# Mutating an antibody Fv against a beta-catenin-like protein

Target, the beta-catenin-like protein 1 N-terminal domain-containing protein from Pentapetalae: MLSFAFGVIPVSKKNKKKGFKEELEERLISLIASLFGGILRGSRRERLLIKFVEHECEKIDRLMELYMRYSNRVKAETERLNDIELDDLEMDEEEKYNRKLDSGLYTLQLIAVILGHLWTSEHPQMRARIELLLKQNKLSRKDVKDVLQEYHGNVGDLEGPEEKERAQSKIQKFISAF

Starting Fv: VH: QVQLVQSGAEVKKPGASVKVSCKASGYISIFSNIHWVRQAPGQGLEYMGWIRRFFGNTNYAQKFQGRVTMTRDTSISTVYMEVRRLRSDDTAVYYCATSYNGNVVWGQGTLVTVSS VL: DIVMTQSPSSLSASVGDRVTITCRASQNIGKKLHWYQHEPGKAPKLLIYAAGRLAGGVTSRFSGSGSGTDFTLTISTLQPEDFATYYCLQKDNGVHTFGGGTKVDIK

Here is the predicted structure of the unmutated complex.
């Protein structure tokens, strides 16, 4: 279970010019990631997975569209932070990570987790769709693995060390399967 | 406008605990760290540690490890700093602070007086 | 934790004087050293970041230098508004550490 993400839906409004639609999409991504983290097997999991096959994988198409949006924002912020590193005001590694989270990395990491659940379900239709969309965007599975590796290294201990270890182990399984 | 608003002054006896709150208002990122700093009368600024607002991770200065606990309640945008087993030399003004827009925003300070 | 040794702890100076304050870190911190001005009853104010860079809105009378373990804050021509306490702060290695402070009093 992704327990540190499940109990709190981030409310990062009004620091940026976010529209209502974007805020709703971010909340839906957080909810979907929480559902996959809480529904581990059985008919409920299969019903959740089927939603991503329906209508020629249209939800996977949407997920990849959002992945690219947040990936591009994180790349831009990362480049900005690297360009000013020697001029930092209070910019240690934790603050750099926090700024990346605010730029979209939090949602990007959740999307990567959802892709991990879809990939490890081993439905050939979903795997093929994910591979196709990555290729079309000039990405590879390594790009998703890199996002998951950063998440793995930064899992918090909100619900204690045992929950942290479970979350890290699950992320590692996704990394290994990609 | 971005503000950190702290709870009011407290008077405590030695051996007790104090819990100071720090509420963020305005457009401070939920992913920001809240830092705690204190100043005893006639003394310099002393760094206590930080808490990550969203994830709850903490990092304490060695002097305070074991006596200080920082927690948060994201539903009300508030962090808490608790000092246990108070001594008279814990009398100080306690500040919370966070990075915002390339600068640092400070709370107004909370005086904690420890006297018998 | 990294220990910051700041000197002097206090000094008396007249308007127009050149004032120099030093900090020494217990280990190499590169240029991750910042200087703050603090007046009683007010929040600390950032003056210098990254050892020698002037913070926004800060007069050029303030300058900083150094790297590694030895750092200096200089006030070229002391003004009445500069009578305050000055702190260095290191931000290397995750936990911050203030120097002991330097109180600059009017002579």
């Amino acid at each position: 279970m992704l327990s540190f993400a499940f109990g709190v839906i981030p409310v990062s409004k009004k620091n940026k010019k976010k529209g209502f639609k974007e805020e709703l999409e971010e909340r839906l991504i957080s909810l979907i990631a929480s559902l996959f983290g809480g529904i581990l097997r059985g008919s409920r999991r299969e019903r959740l997975l089927i939603k991503f096959v329906e209508h020629e994988c249209e939800k996977i198409d949407r997920l990849m569209e959002l992945y690219m949006r947040y990936s591009n924002r994180v790349k831009a912020e990362t480049e900005r932070l690297n360009d000013i590193e020697l001029d930092d005001l209070e910019m240690d590694e934790e603050e750099k990570y926090n700024r990346k989270l605010d730029s979209g990395l939090y949602t990007l990491q959740l999307i990567a987790v959802i892709l991990g659940h879809l990939w490890t379900s081993e439905h050939p239709q979903m795997r093929a769709r994910i591979e196709l969309l990555l290729k079309q965007n000039k990405l590879s599975r390594k790009d998703v693995k890199d996002v998951l590796q950063e998440y793995h290294g930064n899992v918090g201990d909100l619900e204690g060390p045992e929950e942290k270890e479970r979350a890290q182990s699950k992320i590692q399984k996704f990394i290994s399967a990609f | 406008q971005v503000q950190l608003v702290q709870s009011g002054a407290e008077v405590k006896k030695p051996g007790a605990s104090v819990k100071v709150s720090c509420k963020a208002s305005g457009y401070i990122s939920i992913f920001s760290n809240i830092h705690w700093v204190r100043q005893a009368p006639g003394q310099g600024l002393e760094y206590m540690g930080w808490i990550r607002r969203f994830f709850g991770n903490t990092n304490y200065a060695q002097k305070f490890q074991g006596r200080v606990t920082m927690t948060r309640d994201t539903s009300i945008s508030t962090v808490y700093m608790e000092v246990r087993r108070l001594r008279s030399d814990d009398t100080a003004v306690y500040y919370c602070a966070t990075s915002y827009n390339g600068n640092v925003v400070w709370g107004q300070g909370t005086l904690v007086t420890v006297s018998s | 934790d990294i220990v910051m040794t700041q000197s002097p702890s206090s000094l008396s100076a007249s308007v127009g004087d050149r004032v120099t304050i030093t900090c020494r870190a217990s280990q190499n911190i590169g240029k991750k050293l910042h200087w703050y001005q603090h007046e009683p009853g007010k929040a600390p104010k950032l003056l210098i970041y990254a050892a020698g860079r002037l913070a926004g809105g800060v007069t050029s009378r303030f300058s900083g230098s150094g790297s590694g373990t030895d750092f200096t804050l200089t006030i070229s021509t002391l003004q009445p508004e500069d009578f305050a306490t000055y702190y260095c702060l290191q931000k290397d290695n995750g936990v911050h550490t203030f120097g002991g402070g330097t109180k600059v009093d009017i002579k």

The site combines acidic loops (Asp88 to Asp92, Val155 to Leu158) with helical residues including Glu94, Glu95, Tyr97, Asn98, Leu101, Asp102, Tyr106, Tyr151 and Asn154. All structures and binding outcomes here are computed predictions, and none has been measured.

Binder residues carry VH or VL and are numbered sequentially along each chain; unmarked residues are the target's. Each mutant is built from and compared with the reference, the best design so far.

## 1. VH I28V + VL Y49R

Q: The starting Fv has no reliable pose, so its contacts are unknown. What does shortening a CDR-H1 residue while adding framework charge do?

A: Predicted binding is essentially unchanged. The pose stays uncertain, and neither mutation is kept.

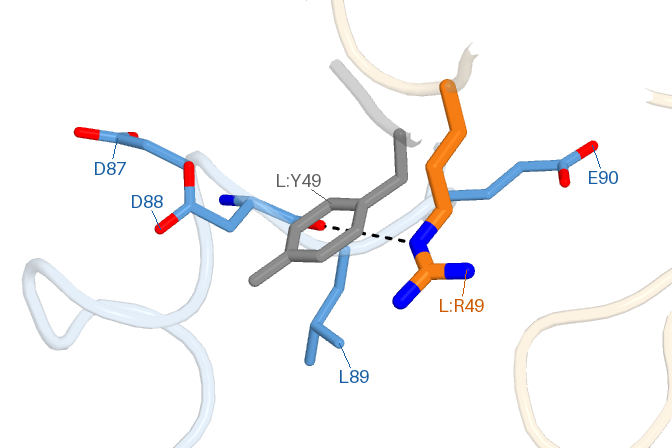
VL Y49R is shown with Asp88 and Glu90, with the old side chain gray, the new one orange and target residues blue. The close-ups each come from a single predicted structure, whose polar contacts are dashed; some don't hold up in repeat predictions, and the text doesn't count them.

## 2. VH F31N

Q: VH Phe31 in CDR-H1 has no known partners. How does a small amide compare?

A: It is predicted to be deleterious. Neither design docks convincingly, so contacts cannot say why.

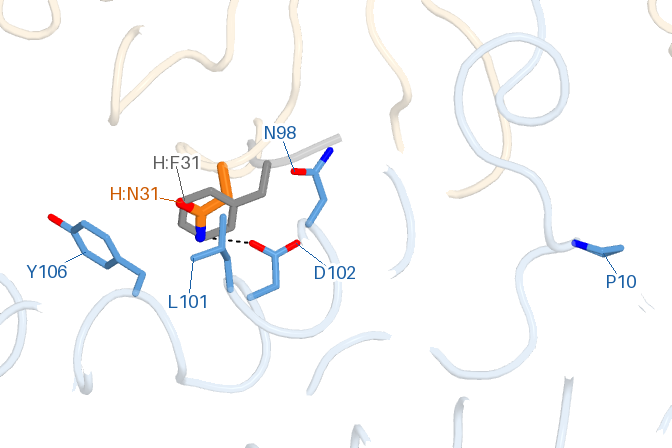
VH F31N is shown with Leu101, Asp102 and Tyr106.

## 3. VH Y27T + F31L

Q: What happens when two CDR-H1 aromatics, both without established contacts, are replaced?

A: The pair is expected to hurt. The pose remains unresolved, and neither mutation can be singled out.

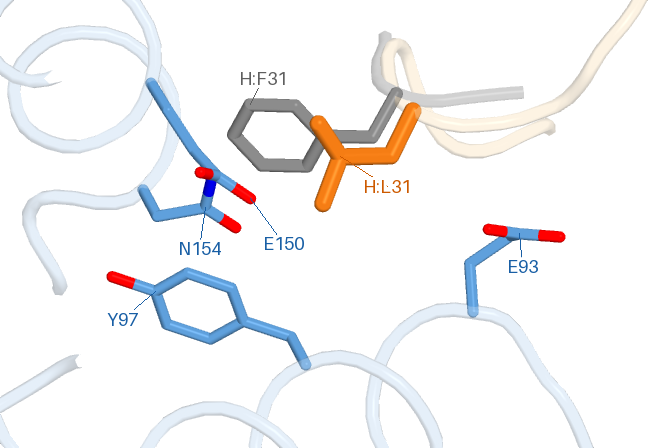
VH F31L is shown with Tyr97 and Asn154, the old binder overlaid on the new pose.

## 4. VH Y100R

Q: VH Tyr100 in CDR-H3 also lacks defined contacts. What does arginine do here?

A: Predicted binding is improved, making this the reference. A pose emerges, although VH Arg100 has no consistent partner. Its charge may complement the acidic surface from a distance.

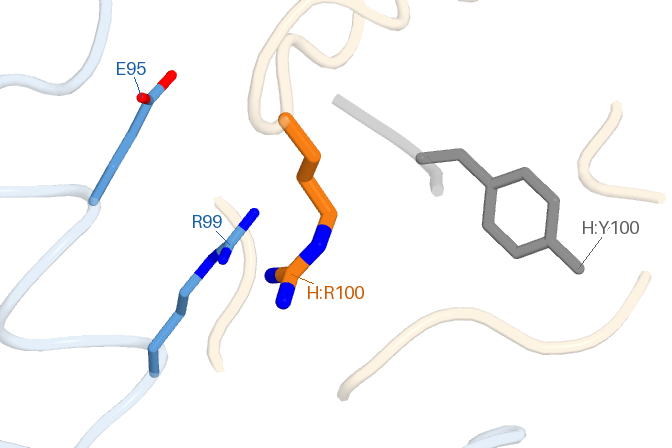
VH Y100R is shown with Glu95 and Arg99, the old binder overlaid on the new pose.

## 5. VL H96W

Q: VL His96 in CDR-L3 only grazes Asp92. How does a larger ring fare?

A: It is predicted to be beneficial and is kept. The tryptophan makes no lasting target contact, but the pose shifts. VH Asn33 replaces VH Trp50 against Glu94, VH His35 hydrogen-bonds to Glu94, and VH Arg52 bonds to Asn154. The effect is probably indirect.

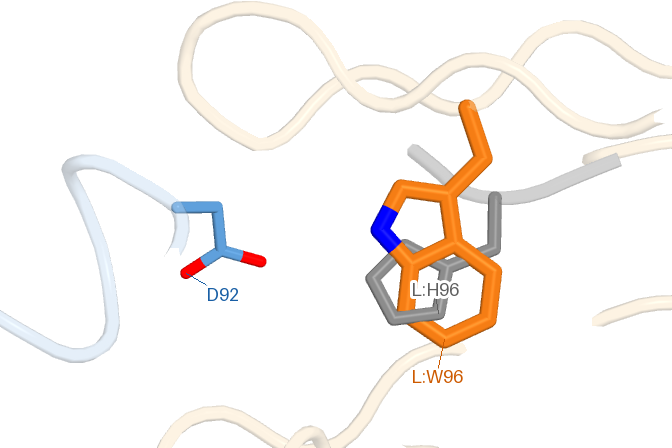
VL H96W is shown with Asp92.

## 6. VH N33L

Q: VH Asn33 in CDR-H1 rests against Glu94. What if it becomes nonpolar?

A: Leucine is expected to help and joins the reference. It still meets Glu94, perhaps fitting the glutamate's methylene groups better. VH Ser99 gains packing with Glu94 and VH Asn57 with Asn154, although hydrogen bonds from the VH Phe31 backbone to Asn98 and from VH Arg52 to Asn154 disappear.

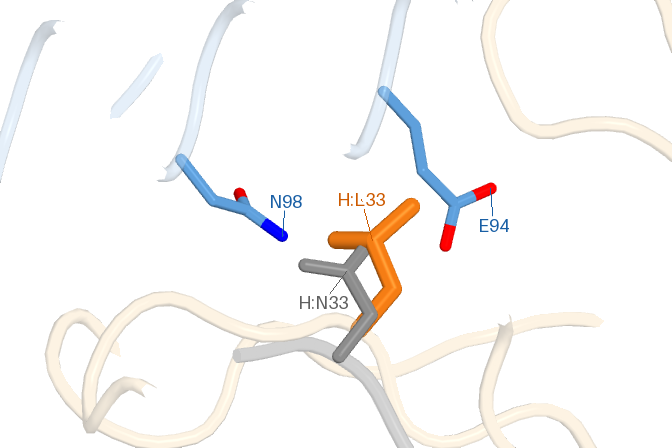
VH N33L is shown with Glu94 and Asn98.

## 7. VH N101S

Q: VH Asn101 in CDR-H3 hydrogen-bonds to Glu95 through its own backbone. Does the side chain matter?

A: Serine is predicted to impair binding greatly. The backbone bond survives, and VH Ser99 loses its Glu94 packing, which hardly explains so large an effect. Asparagine may support the loop's shape.

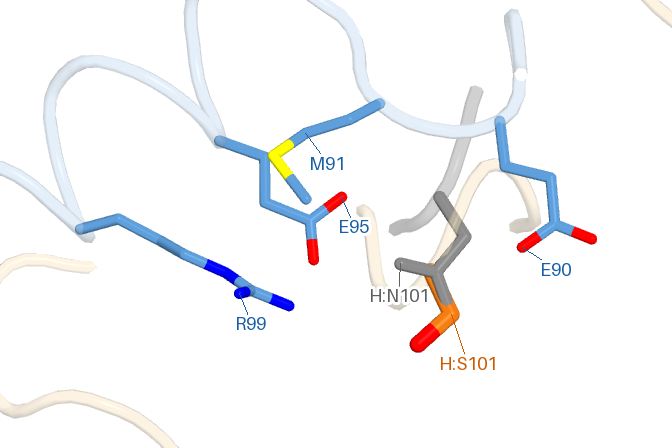
VH N101S is shown with Glu95 and Arg99.

## 8. VH Y27D

Q: VH Tyr27 lies against Lys14. What follows from placing an acid there?

A: Predicted binding is sharply reduced. The aspartate forms no steady contact, and VL Tyr49 leaves Glu90. It may be too short to replace the ring, and adds negative charge against an acidic site.

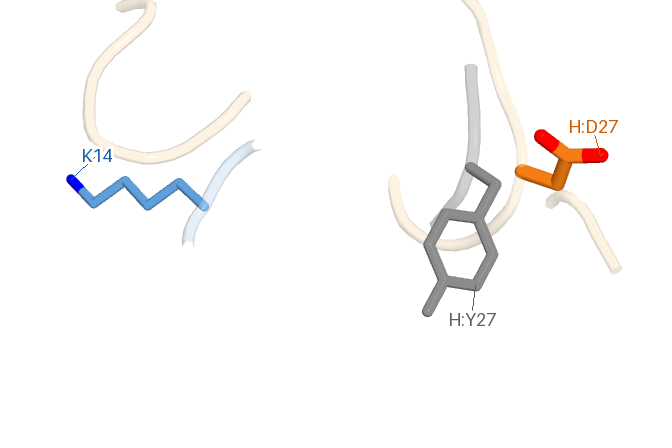
VH Y27D is shown with Lys14.

## 9. VL R53Y

Q: VL Arg53 in CDR-L2 touches Asp88 and forms a salt bridge with it. How does tyrosine compare?

A: It is expected to hurt. Tyrosine finds no stable partner, suggesting that this acidic loop prefers a positive charge.

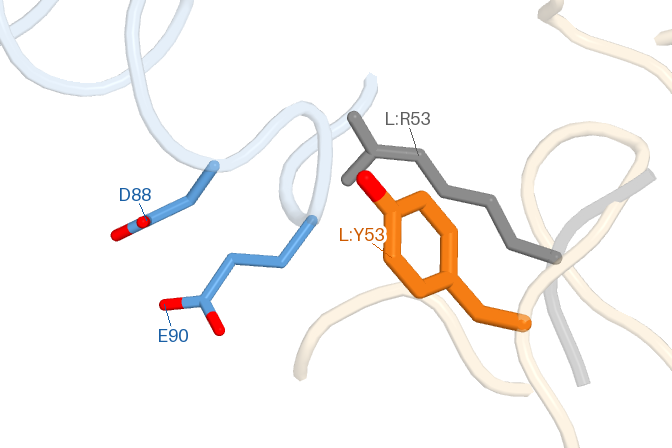
VL R53Y is shown with Asp88 and Glu90.

## 10. VH R52Y

Q: VH Arg52 in CDR-H2 lies on Tyr97 and hydrogen-bonds to Asn98. What does an aromatic do here?

A: It is predicted to be strongly deleterious, and the pose becomes unreliable. A rigid ring probably cannot reproduce arginine's combination of flexible reach, packing and hydrogen bonding.

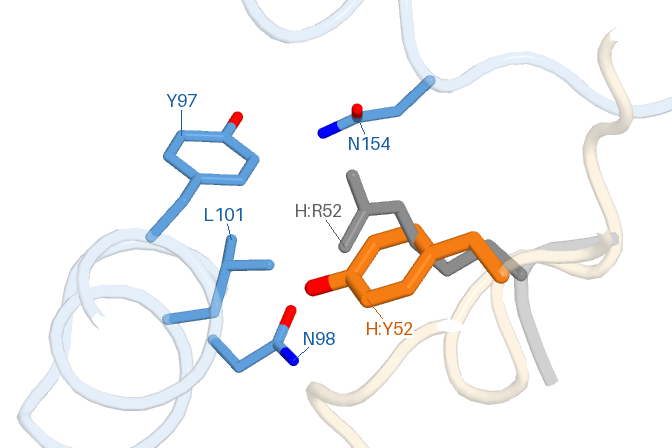
VH R52Y is shown with Tyr97 and Asn98, the mutant overlaid on the reference pose.

## 11. VH S99Y

Q: VH Ser99 in CDR-H3 hydrogen-bonds to Asp92 and touches Glu94. What does added bulk do?

A: Predicted binding is reduced. The pose shifts, placing tyrosine against Glu90 and Glu95. New salt bridges join VH Arg52 to Glu94 and VL Lys91 to Glu90, but VH His35 loses Glu94, and VH Asn57 loses Gly153 and Asn154. The ring seems too large for the earlier arrangement.

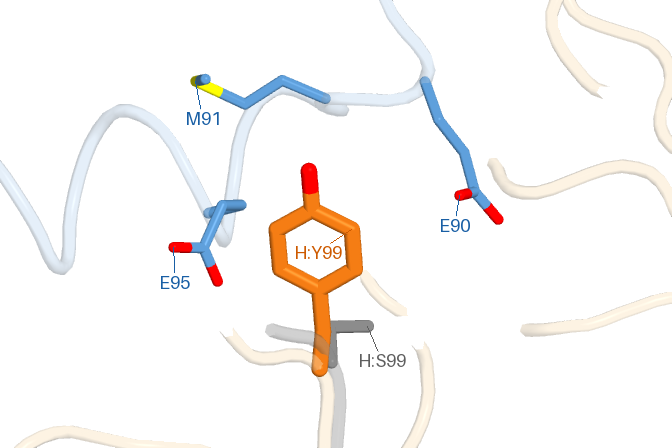
VH S99Y is shown with Glu90 and Glu95, the old binder overlaid on the new pose.

## 12. VH F31N

Q: VH Phe31 now sits against Leu101, Asp102 and Tyr106. How does asparagine fare in this setting?

A: It is expected to hurt badly, and no dependable pose remains. A small amide presumably cannot cover this largely hydrophobic patch.

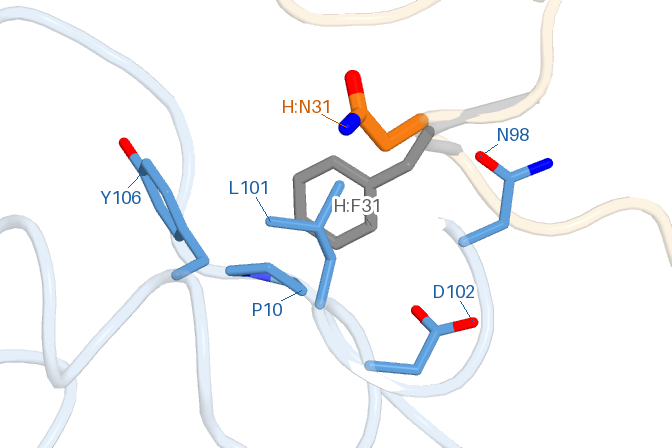
VH F31N is shown with Leu101, Asp102 and Tyr106, the mutant overlaid on the reference pose.

## 13. VH F31Y + N101A

Q: VH Phe31 covers that patch, and the VH Asn101 backbone holds Glu95. What if one gains a hydroxyl and the other loses its amide?

A: The pair is predicted to impair binding. Both positions keep their contacts, and tyrosine adds Pro10 and Asn98. VL Arg53 gains a bond to the Asp88 backbone, while VH Ser99 loses its Glu94 packing. Mutant 7 makes the lost asparagine a suspect, but neither mutation is tested alone.

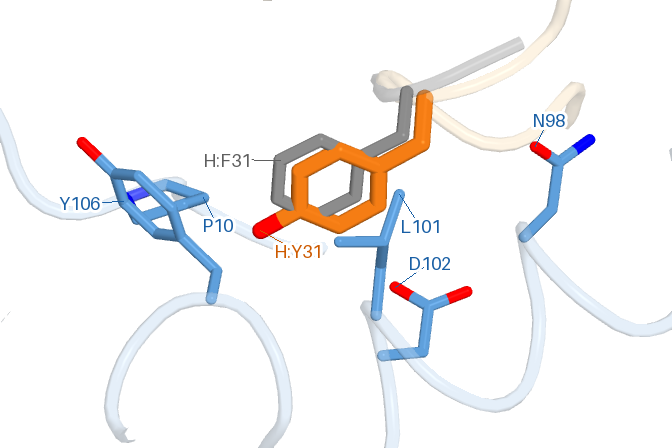
VH F31Y is shown with Pro10, Asn98, Leu101, Asp102 and Tyr106.

## 14. VH F55N

Q: VH Phe55 in CDR-H2 contacts Leu101, Tyr106 and Asn154. What does a polar replacement do?

A: Predicted binding is greatly reduced. Asparagine bonds to the Asn154 backbone and touches Gly156, but leaves Leu101 and Tyr106. VH Ile30, VH Asn57 and VH Ser99 also lose packing. The new bond apparently cannot repay the lost hydrophobic burial.

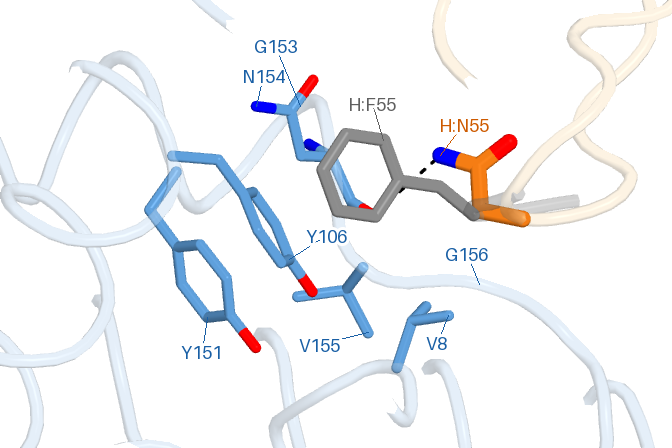
VH F55N is shown with Tyr106, Asn154 and Gly156.

## 15. VH F54V + VL G94N

Q: VH Phe54 in CDR-H2 meets Val8 and Tyr106, while VL Gly94 in CDR-L3 brushes Glu94. What if the first shrinks and the second grows?

A: The pair is predicted to improve binding and becomes the reference. Valine keeps only Tyr106, and asparagine still just brushes Glu94. VH Arg52 gains Leu101 and VH Phe55 gains Tyr151, while VH Ser29 and VH Asn57 lose hydrogen bonds and VH Ser99 loses packing. CDR-H2 may settle closer, though neither mutation can claim the credit.

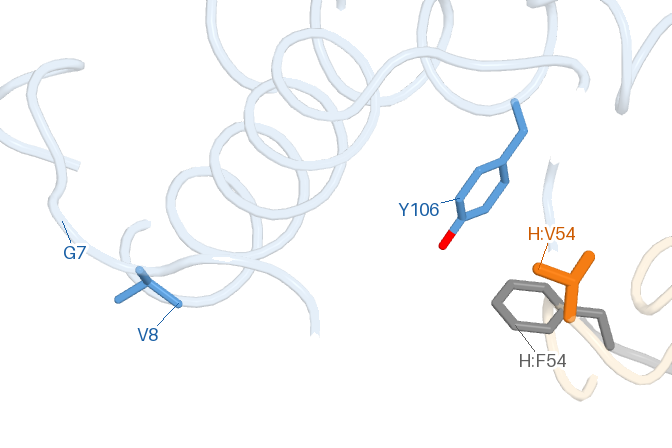
VH F54V is shown with Val8 and Tyr106.

## 16. VH L33H + VL N94H

Q: VH Leu33 presses on Glu94, which VL Asn94 scarcely reaches. How do histidines fare at both positions?

A: They are predicted to be highly deleterious, leaving no trustworthy pose. The rings may crowd Glu94, but their effects cannot be separated.

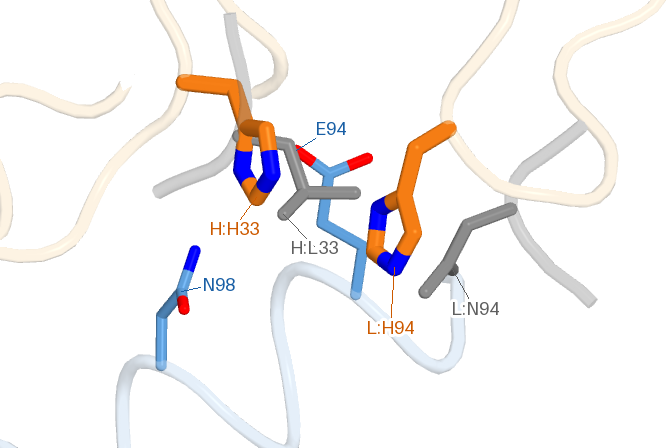
VH L33H + VL N94H is shown with Glu94 and Asn98.

## 17. VH S99Y

Q: VH Ser99 now hydrogen-bonds to both Asp92 and Glu94. What does tyrosine do in this reference?

A: It is again expected to hurt. Packing replaces both hydrogen bonds, and the VH Asn101 backbone releases Glu95. A compact hydroxyl seems better suited to these acids.

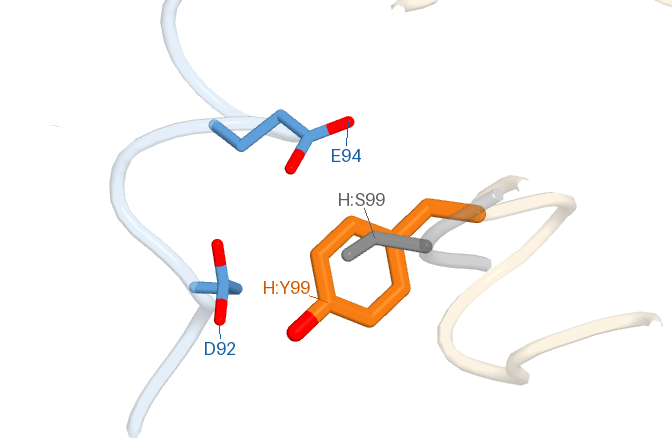
VH S99Y is shown with Asp92 and Glu94.

## The resulting design

Mutant 15 is the best overall, carrying VH N33L + F54V + Y100R and VL G94N + H96W. Its modelled interface is confident, and predicted binding is greatly improved over the start.

Final Fv: VH: QVQLVQSGAEVKKPGASVKVSCKASGYISIFSLIHWVRQAPGQGLEYMGWIRRVFGNTNYAQKFQGRVTMTRDTSISTVYMEVRRLRSDDTAVYYCATSRNGNVVWGQGTLVTVSS VL: DIVMTQSPSSLSASVGDRVTITCRASQNIGKKLHWYQHEPGKAPKLLIYAAGRLAGGVTSRFSGSGSGTDFTLTISTLQPEDFATYYCLQKDNNVWTFGGGTKVDIK

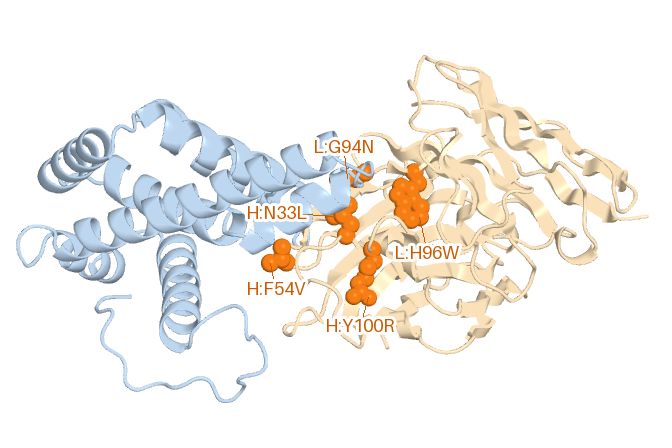
The final complex has the target pale blue, the binder pale orange and side chains that differ from the start as orange spheres.

## What this target wants

The predictions favor aromatic cover for Leu101 and Tyr106, supplied by VH Phe31 and VH Phe55, with the smaller VH Val54 alongside. VH Arg52 adds packing on Tyr97 and Leu101 and a hydrogen bond to Asn98, while VH Asn57 meets Asn154.

At the acidic stretch, they favor VH Leu33 against Glu94, hydrogen bonds from VH His35 and the small VH Ser99, and a salt bridge from VL Lys91 to Asp92. The backbones of VH Asn101 and VH Gly102 hold Glu95. VH Arg100 and VL Trp96 are expected to help without steady contacts, and arginine is preferred to tyrosine at VL 53.

The predictions disfavor small polar replacements at VH 31 and 55, tyrosine at VH 52 and 99, aspartate at VH 27, shortening VH Asn101, and paired histidines beside Glu94.